Mutations in an antibody Fv modelled against UPF0235 protein AMS20_00905

An aspartate on a helix, contacted by both antibody chains, marked the site addressed on UPF0235 protein AMS20_00905 from Gemmatimonadales. The structures and binding effects described here were computed, and none is an experimental finding.

Target sequence: MQFHVQPRASRTEVVGWHGDAIKVRLAAPPVDGTANAALLTFLADTLDVPRTSVHLVSGSTSRRKRIAITGRSVEEAYRALGLA

Starting Fv: VH: EVQLQQSGPELVQPGASVKISCKTSGYDVTDFIFHWVKQSHGKSLEWIGGIEGYIGIASYKQSFKDKATLTVDKSSSTAYMELNSLTSEDSAVYYCATRGLRYWGQGTLVTVSA VL: DILLTQSPAILSVSPGERVSFSCRASQSVRSARHWFQQRINGSPRLLIEYTKNLASGIPSRFSGSGSGTDFTLTINSVESEDIADYYCQQYPWNRATFGSGTKLEIK

Predicted structure:
């Protein structure tokens, strides 16, 4: 799944779409690895999957990130994120 | 199956600190976020904060930022909340919860004596 | 911040009646909406996740609906074991917000 990330937010939340990517505000500083880890933890918690079921495929230094999620269908993930 | 076991009730004096534990069974404490919730007698639930155990990132409601400190201990599979500078307004039941608030501990009563 | 207002504070109904709990958000939200039951001296218990999905082990008389700012929990036929406080909750992990709660009483 593709995400567009805004760090340094007051809270972590899904805010809708940015093109074909899911737009997420992160309550995390844009420090190496910290923002990415916060995003993966947020997704694991929201989707009710182990943290190890969520990992960054690409975009470690980019606002546009591709994340692999196991244990949920795309439809289940969209529903949990409020996008379906 | 999976349970969250909280430490027992606390009777403490004003100005003291208390540390409440939340031990997990059947989980690696690093897999999920652990949330803490306050409920004063007869009142609604109030979110305090949450901590993920993978790298230890905590987030707090602004009103609890100087009151509560959240930690996790991987070796004991236990999440902790420390409350400092206690006053009578801190008297409440405190819950831990995990997996997006799907699983809850039994609650820990904290009573701050006058 | 998003405020969750539940009304009324107390619902008093007879066994077998249909009852609905209202939860209004201060702004439209895309995040999950959950509903919790708390019986006297008990911990909160998840009833409905993601606005409309029945949680594991929850009787089918419970249902949820809503979108935008208005969300509803419904019990189709109230039973005596349903006496409890009910809370709506908006969930992202770093800013969980609970509603003010609605107490269900059985006449």
């Amino acid at each position: 799944m593709q995400f567009h990330v805004q760090p340094r937010a007051s809270r972590t939340e899904v805010v809708g779409w940015h093109g074909d990517a899911i737009k997420v505000r992160l309550a995390a500083p844009p420090v190496d690895g910290t923002a990415n880890a916060a995003l993966l933890t947020f997704l694991a918690d929201t989707l009710d999957v182990p943290r190890t079921s969520v990992h960054l495929v690409s975009g470690s230094t980019s606002r546009r990130k591709r994340i692999a999620i196991t244990g949920r269908s795309v439809e289940e993930a969209y529903r949990a994120l409020g996008l379906a | 199956e999976v349970q969250l076991q909280q430490s027992g009730p606390e009777l403490v004096q004003p100005g003291a600190s208390v540390k409440i534990s939340c031990k997990t069974s059947g989980y690696d404490v690093t897999d999920f976020i652990f949330h803490w919730v306050k409920q004063s007698h007869g009142k609604s639930l109030e979110w305090i904060g949450g901590i993920e155990g993978y790298i230890g990132i905590a987030s707090y409601k602004q009103s609890f930022k100087d009151k509560a400190t959240l930690t996790v201990d991987k070796s004991s599979s236990t999440a902790y909340m420390e409350l400092n500078s206690l006053t009578s307004e801190d008297s409440a039941v405190y819950y831990c919860a995990t997996r997006g608030l799907r699983y809850w501990g039994q609650g820990t009563l904290v009573t701050v004596s006058a | 911040d998003i405020l969750l207002t539940q009304s009324p504070a107390i619902l008093s109904v007879s066994p077998g009646e249909r009852v609905s709990f209202s939860c209004r958000a201060s702004q439209s939200v895309r995040s999950a909406r959950h509903w919790f039951q708390q019986r006297i001296n008990g911990s909160p218990r998840l009833l409905i996740e993601y606005t409309k999905n029945l949680a594991s082990g929850i009787p089918s008389r419970f249902s949820g609906s809503g979108s935008g700012t208005d969300f509803t929990l419904t019990i189709n036929s109230v039973e005596s074991e349903d006496i409890a406080d009910y809370y709506c909750q908006q969930y992202p992990w770093n800013r969980a917000t609970f509603g003010s709660g609605t107490k269900l009483e059985i006449k």

Binder residues are marked HC (heavy chain) or LC (light chain) and numbered sequentially along each chain; unmarked residues belong to the target. Initially, HC I33, HC G100, LC Y91 and LC W93 surrounded that aspartate, D45, while HC R99 and HC R102 formed salt bridges with D48 in the following loop. Each trial mutated the best design so far, the incumbent, and was compared with it.

In trial 1, HC G100R was predicted to be an improvement in binding over the starting design. This CDR-H3 glycine had offered only a backbone hydrogen bond to D45, whereas arginine lay against D45 and D48. A long, positive side chain plausibly suited this acidic patch, although the pose also shifted, bringing HC Y54 against T52 and taking LC W93 away from F42. The mutation was carried forward.

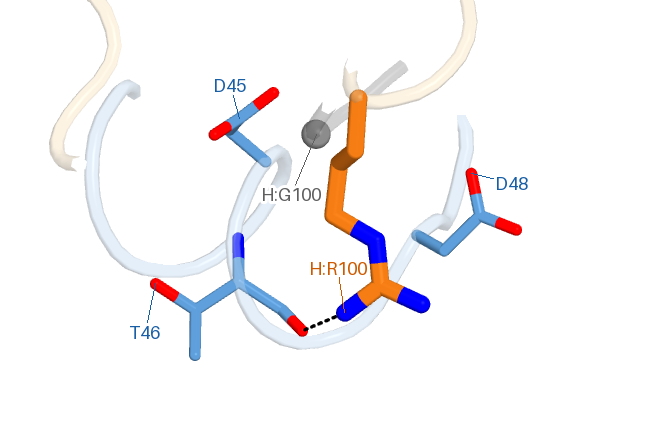
HC G100R with D45, T46 and D48, showing the old residue in gray, the new one in orange and target residues in blue. The close-ups each come from a single predicted structure, whose polar contacts are dashed; the text counts only contacts that most of the models share.

In trial 2, the LC V29R variant was impaired in predicted binding. The CDR-L1 valine had only grazed R11, and arginine formed a salt bridge with E13 on a strand. However, LC Y91 lost its packing against D45, and LC W93 against T41. Those losses on the helix may have outweighed the new charge pair, and valine stayed.

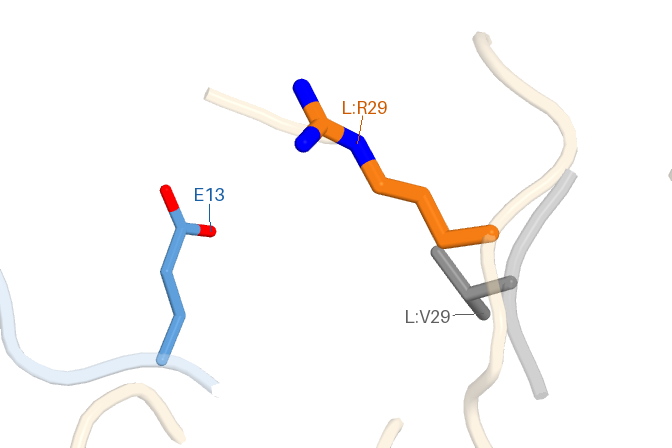
LC V29R with target E13, the old binder superimposed on the new pose.

In trial 3, LC R30A yielded a binder predicted to be equivalent to the incumbent. The CDR-L1 arginine had merely brushed E13 through G16, G82 and L83, and alanine made no lasting contact. These glancing contacts apparently contributed little. The incumbent was retained.

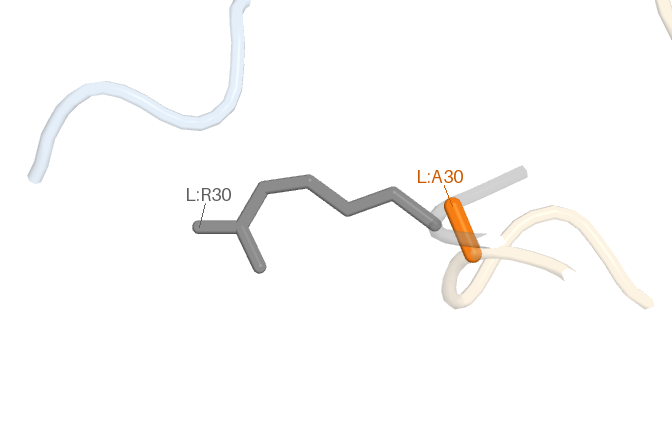
LC R30A, the old binder superimposed on the new pose, with no target residue near enough to draw.

In trial 4, HC R99Y was a large step backward in predicted binding. The CDR-H3 arginine had formed a salt bridge with D48, which a neutral aromatic ring cannot reproduce. The variant could not be placed reliably on the target, so loss of that pairing was a likely cause, but the tyrosine's contacts remained unknown.

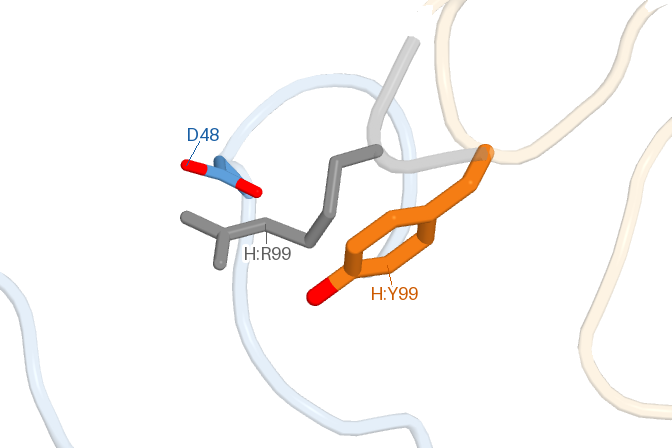
HC R99Y with target D48.

In trial 5, the HC Y54D variant showed impaired binding in the model. The CDR-H2 tyrosine had rested against R51 and T52. Aspartate could in principle pair with R51, but no dependable pose emerged. A short, charged side chain was probably a poor substitute for the broad face of the ring.

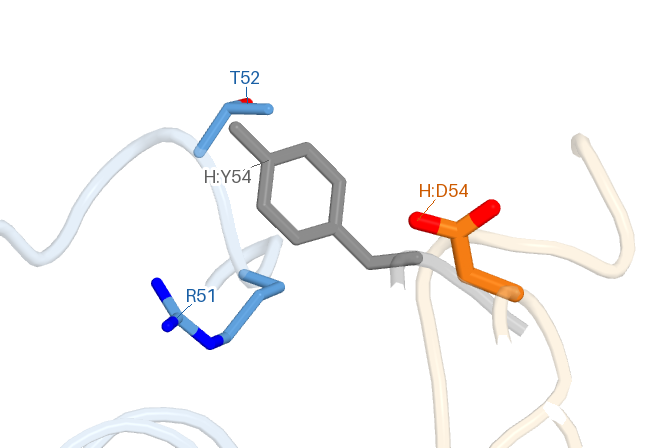
HC Y54D with target R51 and T52.

In trial 6, LC W93N yielded a binder predicted to be tighter. The CDR-L3 tryptophan had lain against T41 and D45. In a shifted pose, asparagine settled against E13 and F42 and hydrogen-bonded to the V14 backbone, while neighbouring LC N94 gained packing with F42 and D45 and a hydrogen bond to D45. The smaller, polar residue seemed to let the loop engage strand and helix together. This variant became the incumbent.

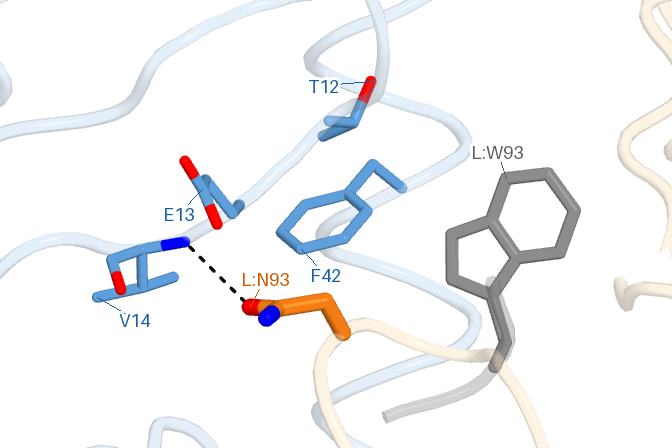
LC W93N with target T12, E13, V14 and F42, the old binder superimposed on the new pose.

In trial 7, HC E52D was an improvement over the incumbent in computed binding. Glutamate at this CDR-H2 position had touched T41; aspartate kept that contact and added a hydrogen bond to it. With the charge unchanged, the shorter side chain presumably placed its carboxylate better for the threonine hydroxyl. HC I57 also reached A28, and the mutation was kept.

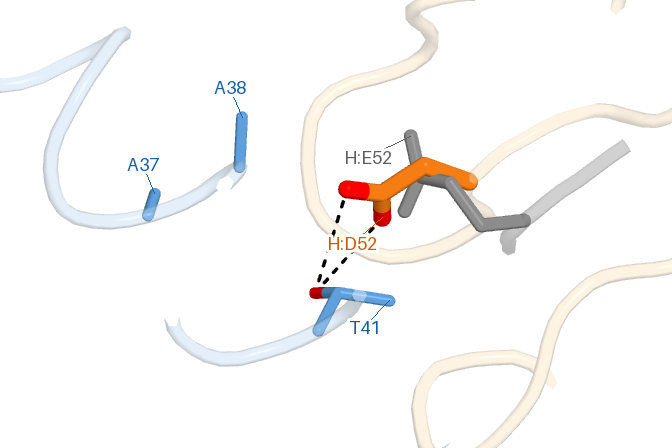
HC E52D with target A37, A38 and T41.

In trial 8, the LC N94S variant was predicted to be impaired in binding. The CDR-L3 asparagine had hydrogen-bonded to D45, T46 and the F42 backbone. Serine only skimmed S10 and R11 in a shifted pose, and HC I55 and HC I57 lost contacts despite gains elsewhere in that chain. Serine was probably too short to replace an amide that both donates and accepts hydrogen bonds along the helix.

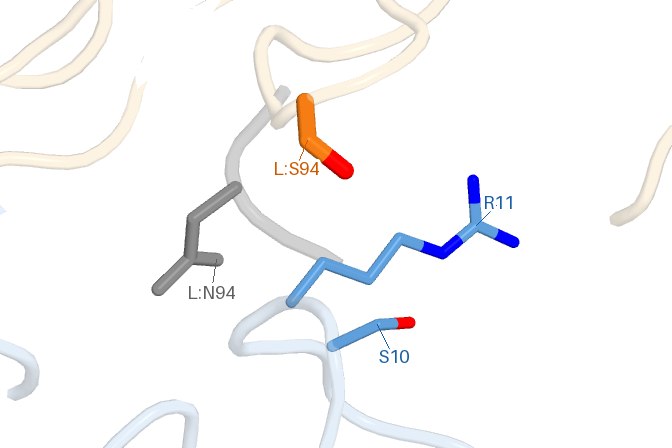
LC N94S with target S10 and R11, the old binder superimposed on the new pose.

In trial 9, LC Y91F yielded a binder predicted to be much looser. The CDR-L3 tyrosine had leaned on D45 and hydrogen-bonded to it. Phenylalanine, which lacks only the hydroxyl, was left in faint contact with R11 and E13 as the pose moved. This suggested that the bond from hydroxyl to carboxylate helped hold the binder in register.

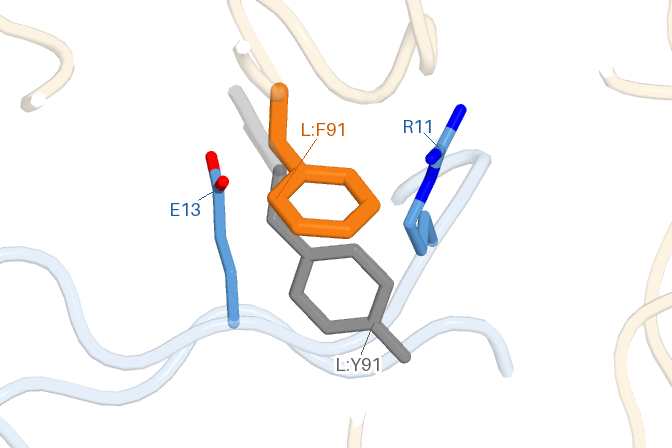
LC Y91F with target R11 and E13, the old binder superimposed on the new pose.

In trial 10, LC N93A was a step backward in modelled binding. Alanine still touched F42 and formed a main-chain hydrogen bond with T12, but lacked asparagine's contacts with E13 and the V14 backbone. The pose shifted, and HC R100 lost contacts with T46 and D48. Small size alone therefore seemed insufficient to explain asparagine's advantage here.

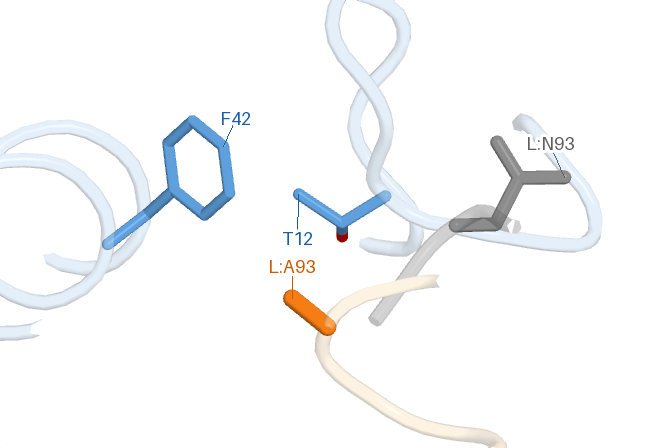
LC N93A with target T12 and F42, the old binder superimposed on the new pose.

In trial 11, the HC Y54F variant was essentially unchanged in predicted binding. Phenylalanine sat against A37 and R51 just as tyrosine had in the incumbent. In contrast to LC Y91, this position appeared to depend on the ring and could spare the hydroxyl. Tyrosine was retained.

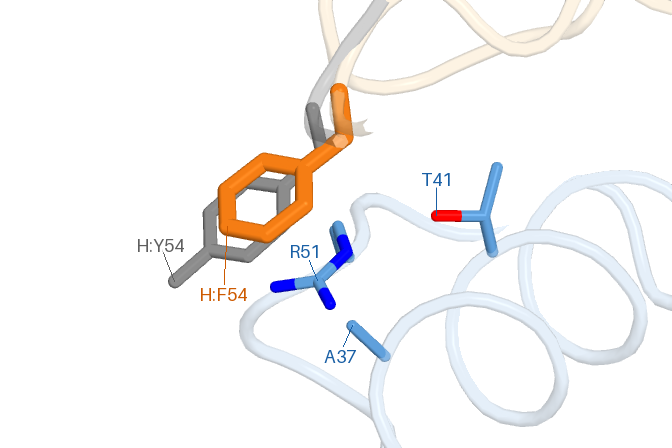
HC Y54F with target A37, T41 and R51.

In trial 12, LC R30G yielded a binder expected to match the incumbent. By then the arginine hydrogen-bonded to the L83 backbone and touched A84, at the end of the target sequence. Glycine made no persistent contact, so even these better-defined interactions seemed dispensable. The mutation was not adopted.

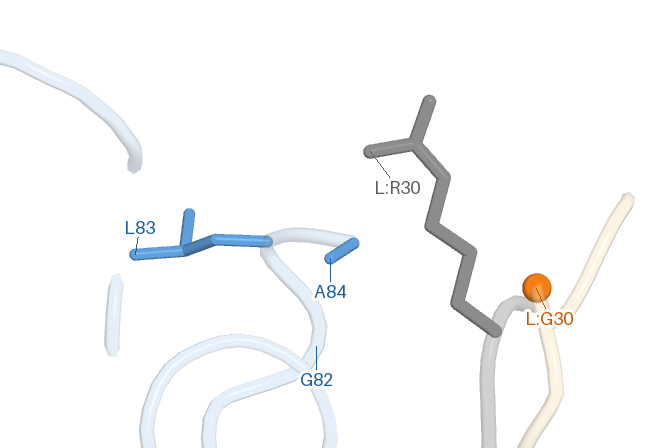
LC R30G with target G82, L83 and A84.

In trial 13, HC I57F was predicted to improve on the incumbent's binding. The CDR-H2 isoleucine had reached only A28, whereas phenylalanine spread across A27, A28 and P29. A flat ring probably covered this nonpolar loop more fully, as aromatic faces often stack well with proline. HC I55 lost its contact with A37, but the variant became the incumbent.

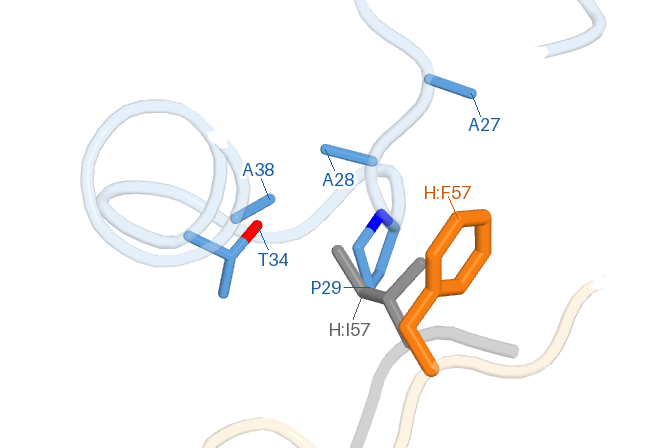
HC I57F with target A27, A28, P29, T34 and A38.

In trial 14, the LC S31I variant was about unchanged in computed binding. The CDR-L1 serine had touched R79 and hydrogen-bonded to the A84 backbone, while isoleucine scarcely reached G82. Either those contacts mattered little, or gains such as a hydrogen bond from HC R100 to the D45 backbone offset them. Serine stayed.

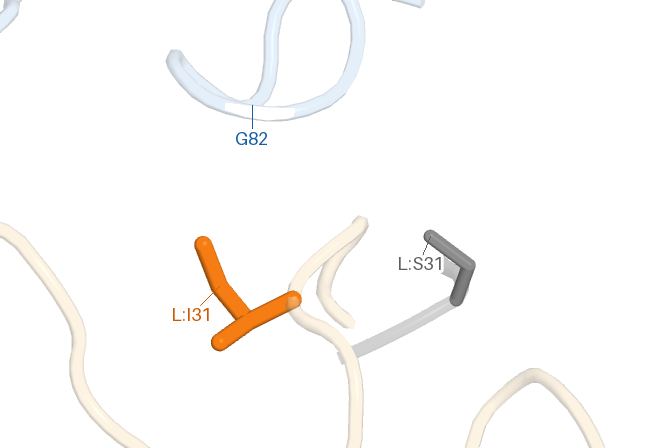
LC S31I with target G82, the old binder superimposed on the new pose.

In trial 15, HC R99N yielded a binder predicted to be far looser. The shorter, neutral asparagine hardly reached D48 and could not keep the salt bridge. HC F32 also lost contact with D48, and HC R100 with D45. Together with the tyrosine result, this pointed to a need for arginine's charge and reach.

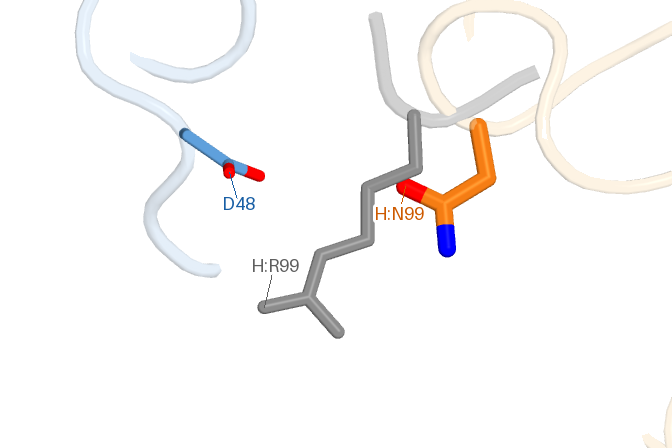
HC R99N with target D48.

In trial 16, HC Y54E was a step backward in predicted binding. Tyrosine's packing against A37 and R51 gave way to marginal contacts with T41 and R51, and no salt bridge formed. Since both acidic residues had fared worse and phenylalanine was tolerated, R51 seemed more useful as a packing surface than as a charge partner.

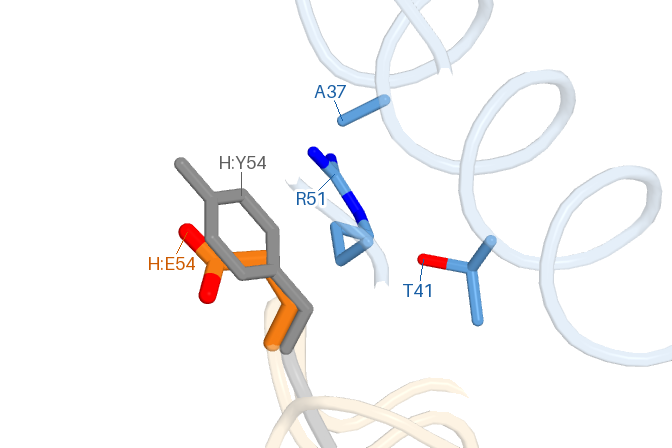
HC Y54E with target A37, T41 and R51.

In trial 17, the LC R30L variant was severely impaired in modelled binding. Leucine gave up the contacts with L83 and A84 and only brushed V15, while HC F32 lost its packing against D45, D48 and V49. Alanine and glycine had been tolerated in earlier incumbents, so removing arginine was an unlikely explanation. The branched hydrophobic side chain may have disturbed the wider fit, though the contacts did not reveal how.

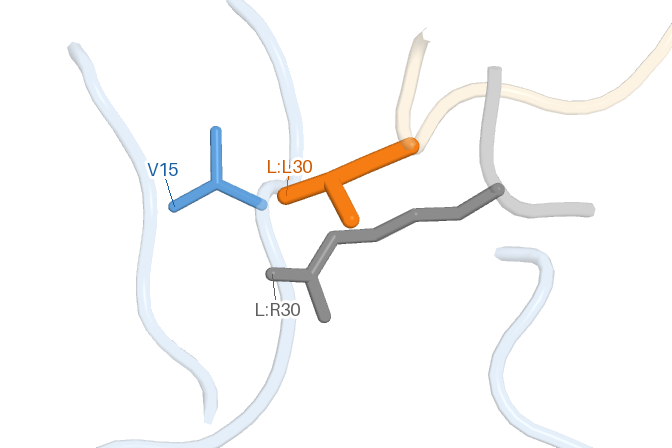
LC R30L with target V15.

In trial 18, LC Y91F, now applied to the incumbent carrying HC I57F, yielded a binder predicted to be looser. The hydrogen bond to D45 again disappeared, and phenylalanine held no stable contact. The pose shifted, and HC R100 lost contacts with D45 and T46. The hydroxyl thus appeared to matter in both backgrounds, and tyrosine stayed.

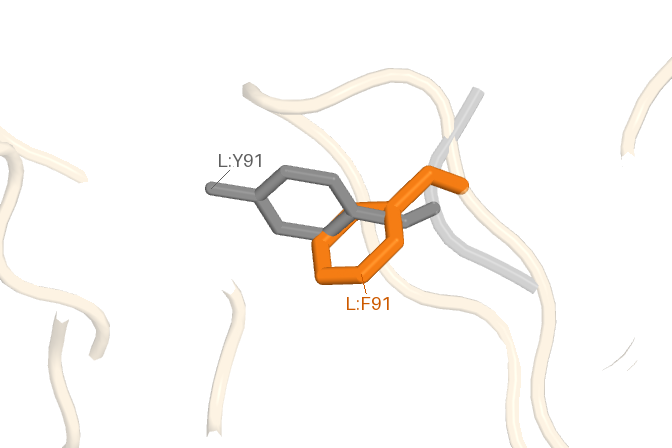
LC Y91F, the old binder superimposed on the new pose, with no target residue near enough to draw.

The best design overall combined HC E52D+I57F+G100R with LC W93N. It was predicted to bind far better than the starting Fv, and its interface was modelled with confidence.

Final Fv: VH: EVQLQQSGPELVQPGASVKISCKTSGYDVTDFIFHWVKQSHGKSLEWIGGIDGYIGFASYKQSFKDKATLTVDKSSSTAYMELNSLTSEDSAVYYCATRRLRYWGQGTLVTVSA VL: DILLTQSPAILSVSPGERVSFSCRASQSVRSARHWFQQRINGSPRLLIEYTKNLASGIPSRFSGSGSGTDFTLTINSVESEDIADYYCQQYPNNRATFGSGTKLEIK

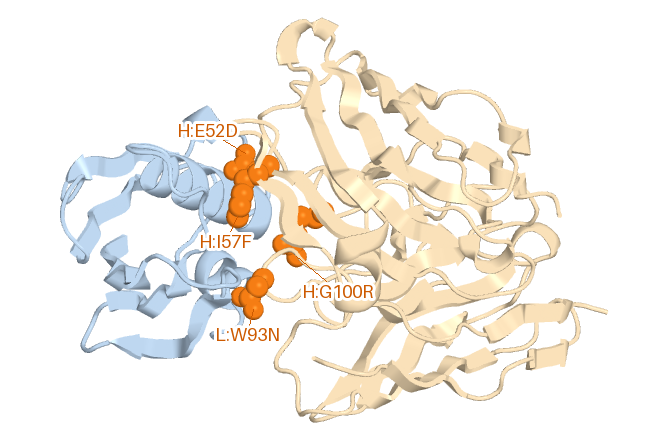
The final complex, with the target in pale blue, the binder in pale orange and the side chains that differ from the start as orange spheres.

Taken together, the predictions favored a binder centred on the acidic pair D45 and D48. D45 was best served by side-chain hydrogen bonds from the LC Y91 hydroxyl and the LC N94 amide. D48 called for arginine at HC 99, supported by an arginine at HC 100 lying along both aspartates. Beside this core, compact polar residues were preferred: aspartate at HC 52 for T41, and asparagine at LC 93 for F42 and the V14 backbone. Aromatic rings suited HC 54, against A37 and R51, and HC 57, over A27 to P29. LC 30 and LC 31 tolerated some changes without benefit. The predictions argued against removing the polar groups at LC 91 and LC 93, shortening LC 94 or neutralizing HC 99, and against acidic residues at HC 54, arginine at LC 29 and leucine at LC 30.